Edits to a minibinder for a Staphylococcus pathogenicity island protein

The target is a Staphylococcus pathogenicity island protein, or possibly one domain of it: MNIKRVKHCLYYREAKITEYALLTEFSPQFINSKIKGIKLQIEAMYYLNISHSSSSDVFGFVSVSYPLEKLVIHILEEKAKLNAYIKRSSKKLALFKEVVKGYTPSEQKEIMYYIRSNGAAVDSELINRLRCDLYKAIHSHKVGVKV

The starting minibinder is: GDDDDDDDDEFELSDEEREKIFLKMKRLKRKYGKKGFMKILIALIKESASNGKLQRLFYQLFQLFFPDIPYITLQALLS

Co-folded model of the target and the binder:
């Protein structure tokens, strides 16, 4: 069974969250950076589309095939995706805080260092336990009493 | 199910693939340091332009490892 420990983690990956998921879904720093980036992308989409719709060959622009209502709908869809991401991220951060409360103050410091350092090596058993505890909390919360 | 409905399955790498690449990126950062790793990751973003799934992962990895670099600055570096 010890030889299969790495294979067991890969085979039962859904029984604990990945390190990538831990660092991208439960890090306030990463989440805030992603929100800022999406907001800038939405802003650029609006200005780029307006700019292209006014282009023409030799001042004889034929017609812009992108009416304003389609642009507005597309931007509203992207804003809705951002709002959904913000809501999901808030729930995940709250869940993370709840799970981490069960750890000792020393363990909490190591966990916060791991998050802020984007996965620097710390006690690997501690991080594996956190990944399992988060997996359990996510699935218990998602299905309610059934889990 | 609304958070994983349509877009992620068709155009995203699996969790296993993302984890494998992330672990490789950590090793590269240890080997080449922060500045060397940044150059490597910028090159990977450029080289993956024909593979949207992979390129999006490299963009997210850049955002993860270099959170203080604005997207506009990254676009200038990709020029």
């Amino acid at each position: 069974m010890n030889i299969k420990r790495v294979k067991h983690c890969l085979y039962y990956r859904e029984a604990k969250i990945t390190e990538y998921a831990l660092l991208t879904e439960f890090s306030p720093q990463f989440i805030n950076s992603k929100i800022k980036g999406i907001k800038l992308q939405i802003e650029a989409m609006y200005y780029l589309n307006i700019s292209h719709s006014s282009s023409s060959d030799v001042f004889g622009f034929v017609s812009v095939s992108y009416p304003l209502e389609k642009l507005v709908i597309h931007i509203l869809e992207e804003k809705a995706k951002l709002n959904a991401y913000i809501k999901r991220s808030s729930k995940k951060l709250a869940l993370f805080k709840e799970v981490v409360k069960g750890y000792t103050p020393s363990e909490q410091k190591e966990i916060m260092y791991y998050i802020r350092s984007n996965g620097a090596a710390v006690d690997s058993e501690l991080i594996n336990r956190l990944r399992c505890d988060l997996y359990k909390a996510i699935h218990s919360h998602k299905v309610g009493v059934k889990v | 199910g609304d958070d994983d409905d349509d877009d992620d399955d068709e155009f995203e790498l699996s969790d296993e693939e993302r984890e494998k690449i992330f672990l490789k990126m950590k090793r590269l950062k240890r080997k080449y340091g922060k500045k060397g790793f940044m150059k490597i990751l910028i090159a990977l973003i450029k080289e993956s332009a024909s593979n949207g799934k992979l390129q999006r992962l490299f963009y997210q990895l850049f955002q993860l490892f270099f959170p203080d670099i604005p997207y506009i600055t990254l676009q200038a570096l990709l020029s």

All structures and effects described here are computed predictions, and none has been checked by experiment.

1. How would Phe65Leu change the predicted interaction with the target? It would weaken it greatly. Phe65, on the binder's third helix, rests against Asn118 in a target loop, and with leucine there the model cannot place the binder reliably. Both side chains are hydrophobic, so the ring's size or flat shape probably matters, either at the interface or within the binder's fold.

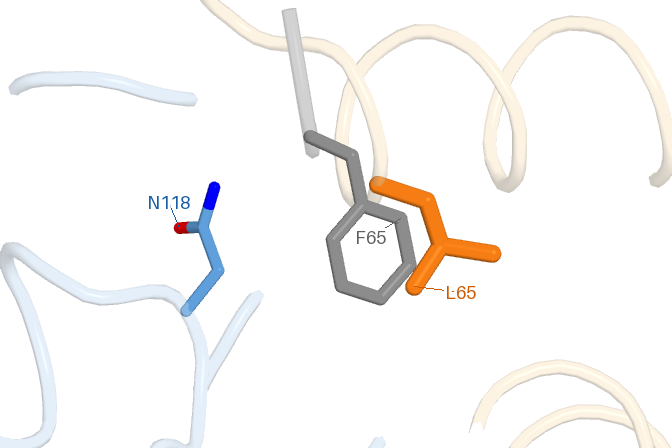
Phe65Leu beside target Asn118, with the old side chain in gray, the new one in orange and the target's residues in blue. These views use one predicted model apiece and draw its polar contacts as dashes; the description keeps to bonds found in a majority of the models.

2. If the Arg18Gln mutant were made, would it be expected to lose grip on the target? No, its predicted grip would tighten. Position 18, on the binder's first helix, lies against the target's Tyr20 both before and after. The binder shifts, and a shorter, neutral side chain may settle more comfortably, but the contacts alone do not explain the gain. This mutant becomes the best design so far.

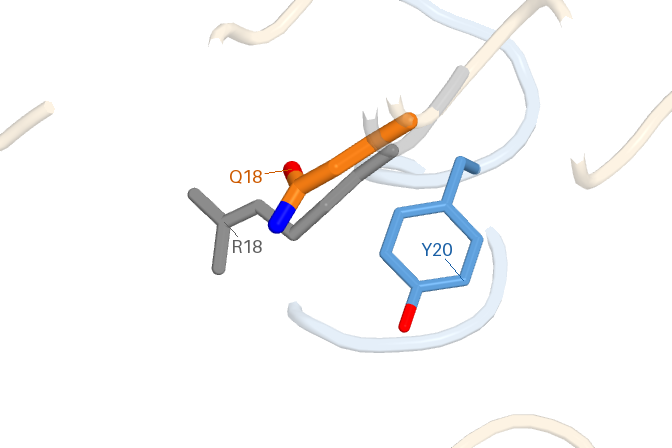
Arg18Gln next to the target's Tyr20.

3. Would you expect Leu61Ala to loosen this binder's hold on the target? Yes, the predicted hold loosens sharply. Leu61 reaches from the third helix to the target's Tyr20, and the alanine mutant has no dependable bound position. A lone methyl group probably cannot cover the aromatic ring as leucine does, leaving a gap in the packing.

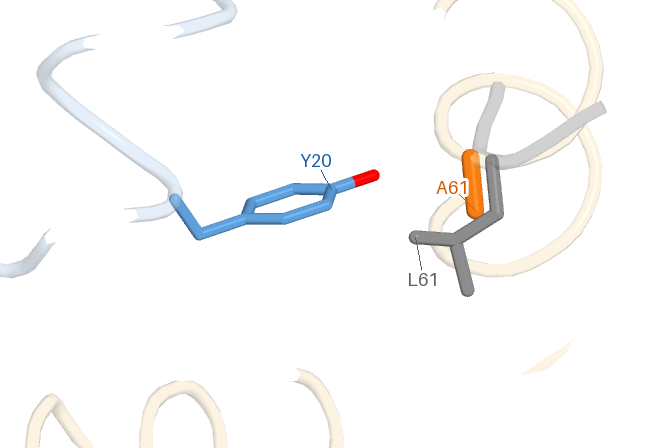
Leu61Ala with target Tyr20.

4. Suppose Tyr71Pro were introduced into the binder. What would happen to its predicted binding? Probably little change at all. Tyr71, on the fourth helix, touches the target's Gln41, while proline meets Gly37 as the binder shifts. That such different side chains fare alike suggests this contact contributes little. Tyrosine stays.

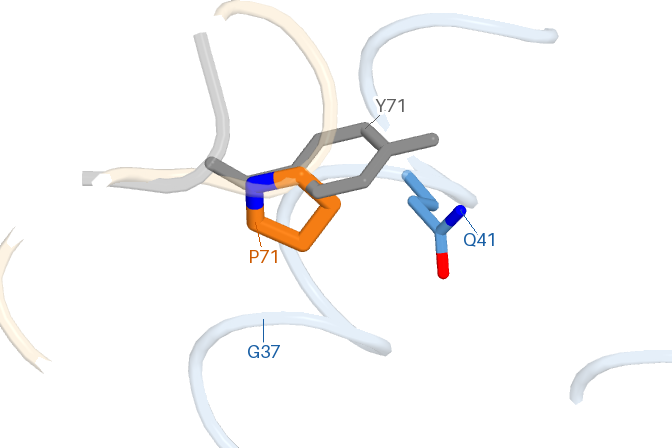
Tyr71Pro near the target's Gly37 and Gln41.

5. How would Asp7Leu change the modelled interaction? It likely wouldn't change it. Position 7 lies in the binder's acidic N-terminal tail, and neither side chain makes lasting contact with the target. The binder moves, so that its Leu64 gains contact with target Thr24 and its Gln63 loses a hydrogen bond to the backbone of target Ser33. The edit is not kept.

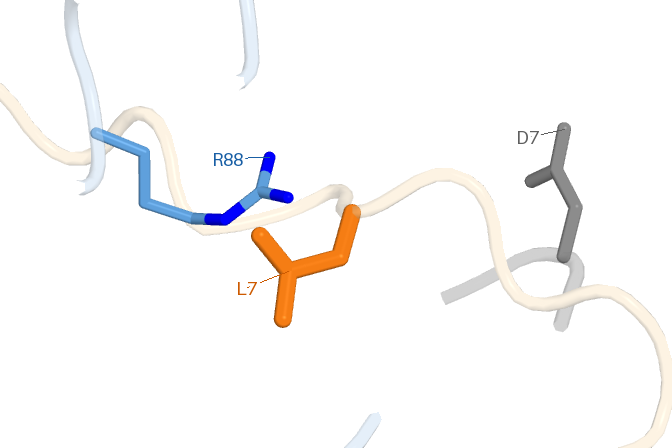
Asp7Leu and target Arg88, with the old binder laid onto the new pose.

6. If the Phe22Ser mutant were made, would the model have it lose grip? Yes, its predicted grip would loosen a great deal. Phe22, on the first helix, lies across the target's Glu19, Tyr20 and Leu23. With serine, no convincing complex emerges. A small polar side chain presumably cannot replace the broad nonpolar surface that the ring lays over this target helix.

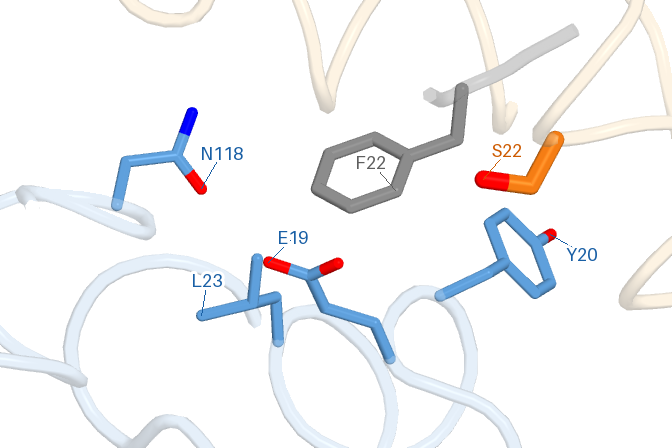
Phe22Ser among the target's Glu19, Tyr20, Leu23 and Asn118.

7. Would you expect Lys26Arg to loosen the binder's hold? No, it tightens it in the prediction. Lys26, on the first helix, forms a salt bridge with the target's Glu19 and a hydrogen bond to the backbone of target Gly119. Arginine keeps both in a shifted pose. Its longer reach and multiple hydrogen bond donors may serve these partners with better geometry. The edit joins Arg18Gln in the best design so far.

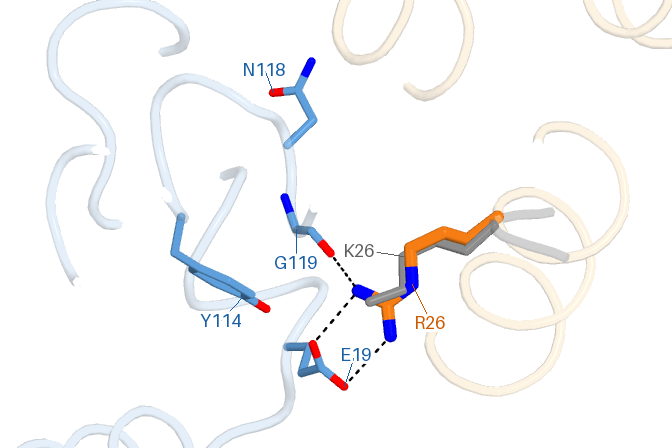
Lys26Arg with target Glu19, Tyr114, Asn118 and Gly119.

8. Suppose Phe22Lys were introduced. What would happen to predicted binding? It would probably weaken severely. The phenylalanine's packing against target Glu19, Tyr20 and Leu23 gives way to an uncertain placement of the whole binder. Lysine is long and could in principle pair with the target's glutamate, yet it fares as poorly as serine did. The position appears to need hydrophobic bulk.

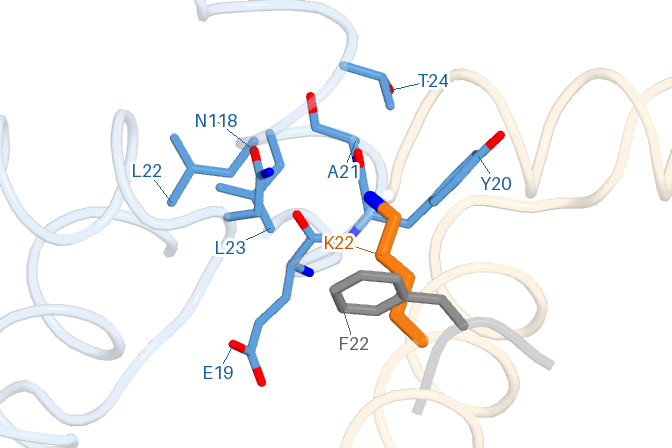
Phe22Lys near target Glu19, Tyr20 and Leu23, with the mutant laid onto the earlier design's pose.

9. How would Glu19Tyr change the predicted interaction? It would weaken it drastically. The binder's Glu19, on the first helix, packs against the target's Thr18 and Glu19 and hydrogen-bonds to the backbone of target Glu19 and Tyr20. With tyrosine, the model finds no trustworthy way to seat the binder. The two glutamates carry like charges, but the binder's one sits where a target helix begins, and free backbone NH groups there are good partners for a carboxylate. Those bonds probably outweigh the repulsion.

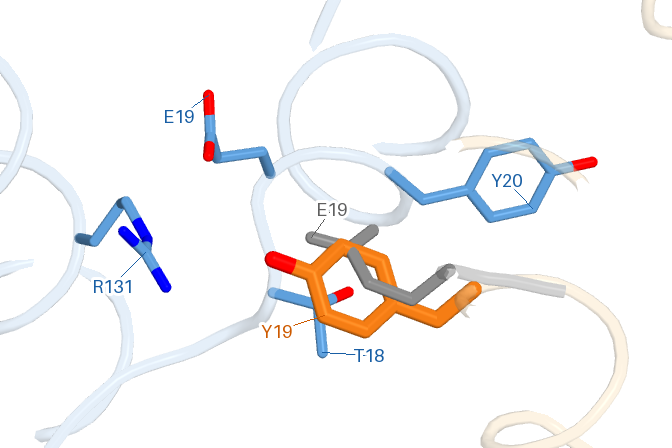
The binder edit Glu19Tyr beside the target's Thr18, Glu19, Tyr20 and Arg131.

10. If the Gln60Asp mutant were made, would it be expected to lose grip? No, its predicted grip would tighten. Gln60, on the third helix, hydrogen-bonds to the target's Tyr20 and Lys34 and touches Phe30. Aspartate gives up the bond to Tyr20, but packs against Phe30 and Lys34 and forms a salt bridge with the lysine, the likely source of the gain. As the binder shifts, its Gln63 gains a bond to the backbone of target Phe30 and contact with Ser33, while its Asp15 nears the like-charged target Glu25. This is now the best design so far.

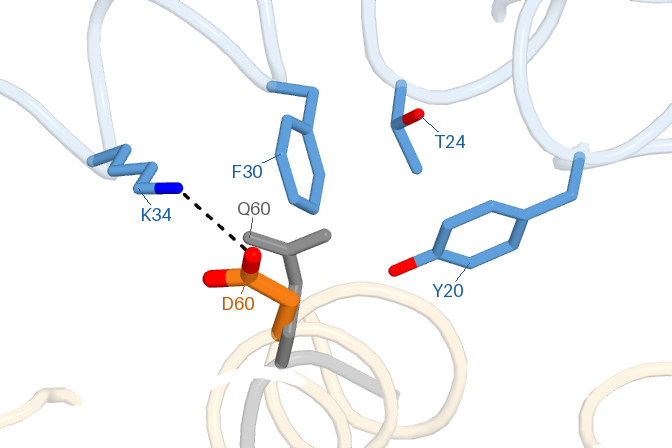
Gln60Asp among target Tyr20, Thr24, Phe30 and Lys34.

11. Would you expect Gln63Leu to loosen the hold? No, the predicted hold is essentially unchanged. Gln63, on the third helix, touches the target's Phe30, Ser33 and Lys34 and bonds to the Phe30 backbone. Leucine keeps only the packing on Phe30 and Lys34, and the binder's Asp15 moves away from target Glu25. Nonpolar contact and reduced repulsion may offset the lost bond. The edit is not carried forward.

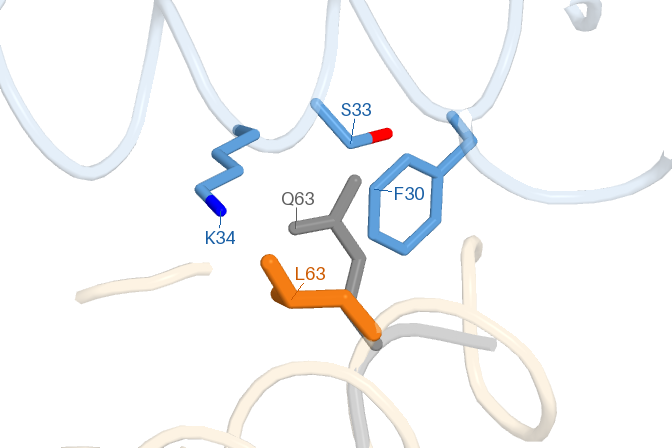
Gln63Leu against the target's Phe30, Ser33 and Lys34.

12. Suppose Asp60Trp were introduced. What would happen to modelled binding? It would probably weaken considerably. Tryptophan packs against the target's Lys34 and Ile38, but loses aspartate's salt bridge and its contact with Phe30. The binder's Gln63 also parts from Phe30, and separating binder Asp15 from target Glu25 does not make up for it. A large neutral ring seems both to forfeit the charge pairing and to disturb neighboring packing.

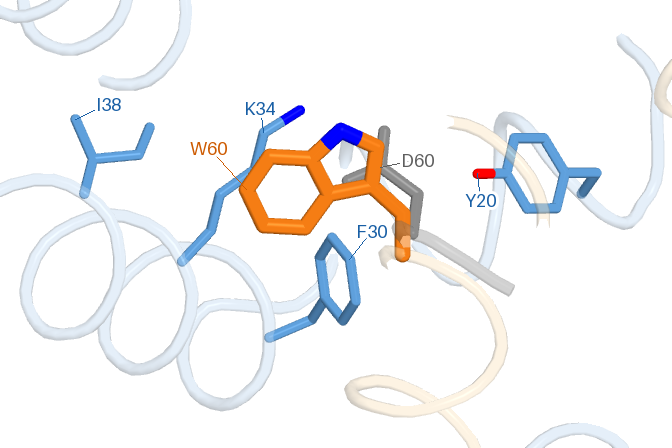
Asp60Trp with target Tyr20, Phe30, Lys34 and Ile38.

13. How would Gln63Arg change the predicted interaction? It would strengthen it. Arginine packs against the target's Phe30, Ser33 and Lys34 as glutamine did, without the bond to the Phe30 backbone. As with leucine, that bond looks dispensable. The longer side chain may cover this surface better, but no new contact explains the gain, and a positive charge near Lys34 is not an obvious advantage. The mutant becomes the best design so far.

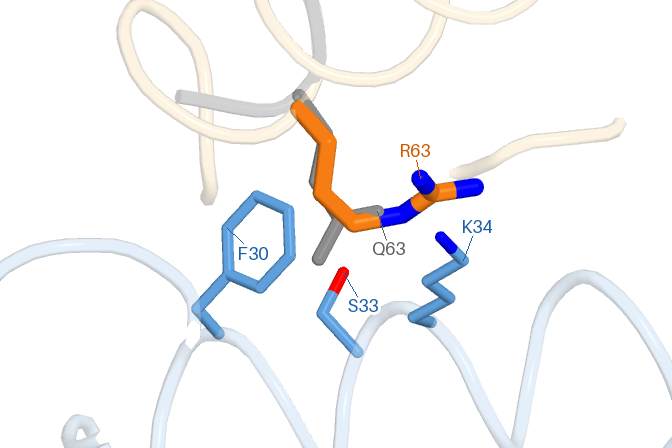
Gln63Arg beside target Phe30, Ser33 and Lys34.

14. If the Gly1Ser mutant were made, would it be expected to lose grip? No, its predicted grip stays about the same. This is the tip of the binder's N-terminal tail, where neither glycine nor serine steadily touches the target, so a small side chain probably has little to act on. Glycine is retained.

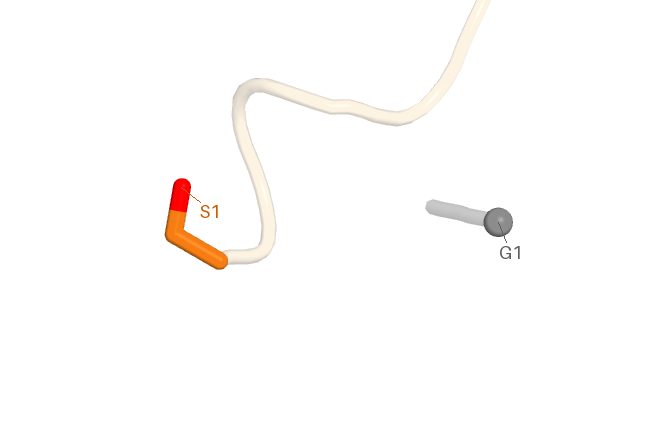
Gly1Ser, with the old binder laid onto the new pose and no target residue close enough to be drawn.

15. Would you expect Tyr71Pro to loosen the hold of the present design? No, the predicted hold is again much the same. Tyr71 now lies against the target's Gly37, Leu40 and Gln41. Proline touches Lys36 and Gly37 in a shifted pose, and the binder's Arg63 leaves target Ser33. Even this broader tyrosine contact appears replaceable, but the edit offers no gain and is dropped.

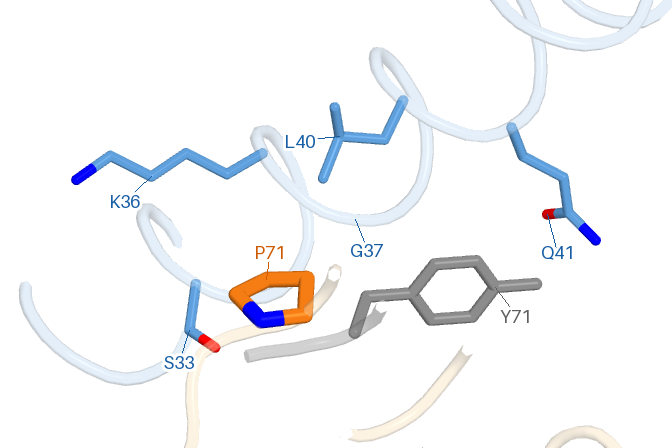
Tyr71Pro near the target's Ser33, Lys36, Gly37, Leu40 and Gln41.

16. Suppose Leu61Thr were introduced. What would happen to predicted binding? It would probably weaken a great deal. Threonine trades leucine's packing on target Tyr20 for a hydrogen bond to it. The binder shifts, the backbone of its Leu57 also bonds to Tyr20, and its Asp15 moves from target Glu25 to Thr18. Meanwhile, the binder's Glu19 loses its packing and backbone bond with the target's Glu19. Together with the alanine mutant, this suggests that position 61 needs a sizable nonpolar side chain, for which these new hydrogen bonds are no substitute.

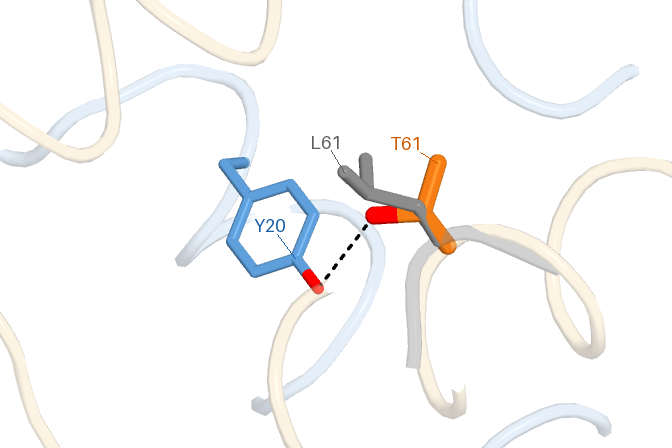
Leu61Thr next to target Tyr20.

17. How would Glu19Leu change the modelled interaction? It would weaken it. Leucine still touches the target's Thr18 and removes the clash of charges with target Glu19, but it no longer packs on that residue and cannot bond to the backbone of Glu19 or Tyr20. As with tyrosine, losing the carboxylate seems to cost more than relieving the repulsion returns. Glutamate stays.

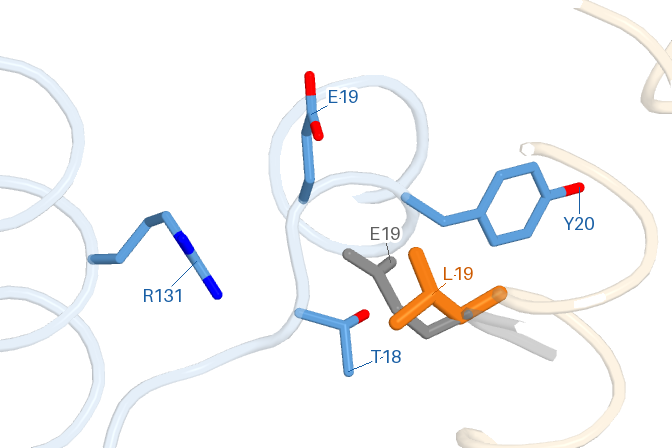
The binder edit Glu19Leu with target Thr18, Glu19, Tyr20 and Arg131.

The best design overall is Arg18Gln/Lys26Arg/Gln60Asp/Gln63Arg, which has a confidently modelled interface and is predicted to bind far better than the starting binder: GDDDDDDDDEFELSDEEQEKIFLKMRRLKRKYGKKGFMKILIALIKESASNGKLQRLFYDLFRLFFPDIPYITLQALLS

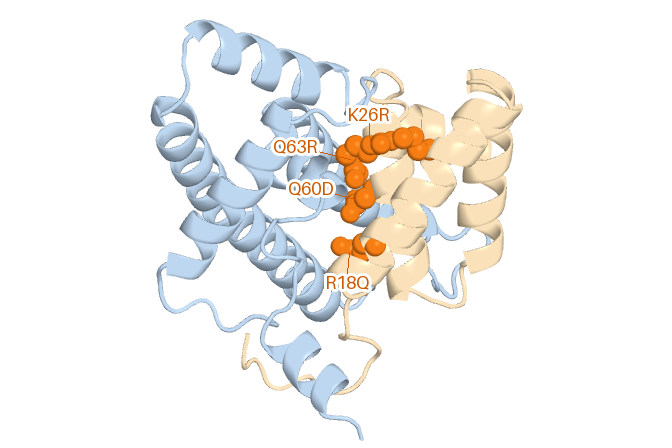
The whole final complex, with the target in pale blue, the binder in pale orange and the side chains that differ from the start as orange spheres.

The predictions favor a binder whose first and third helices surround the target's Tyr20, with phenylalanine at binder position 22, leucine at 61 and glutamine in preference to arginine at 18. The binder's Leu57 and Leu64 also touch that ring, and Leu64 extends to target Thr24, Phe30 and Asn118, though neither leucine was edited. Phe65 is worth keeping, even though it has no steady target contact in the final model.

Around this core, the predictions favor well-placed charges on the binder: glutamate at 19 to bond with the backbone at the start of a target helix, arginine at 26 to pair with target Glu19, and aspartate at 60 to pair with target Lys34. Arginine does best of the side chains tried at 63, lying over target Phe30, Ser33 and Lys34. The edits at binder positions 1, 7 and 71 make little predicted difference. The changes to avoid are small or polar side chains at 22 and 61, leucine at 65, a bulky ring at 60, and replacing the binder's Glu19 merely because a like charge sits nearby.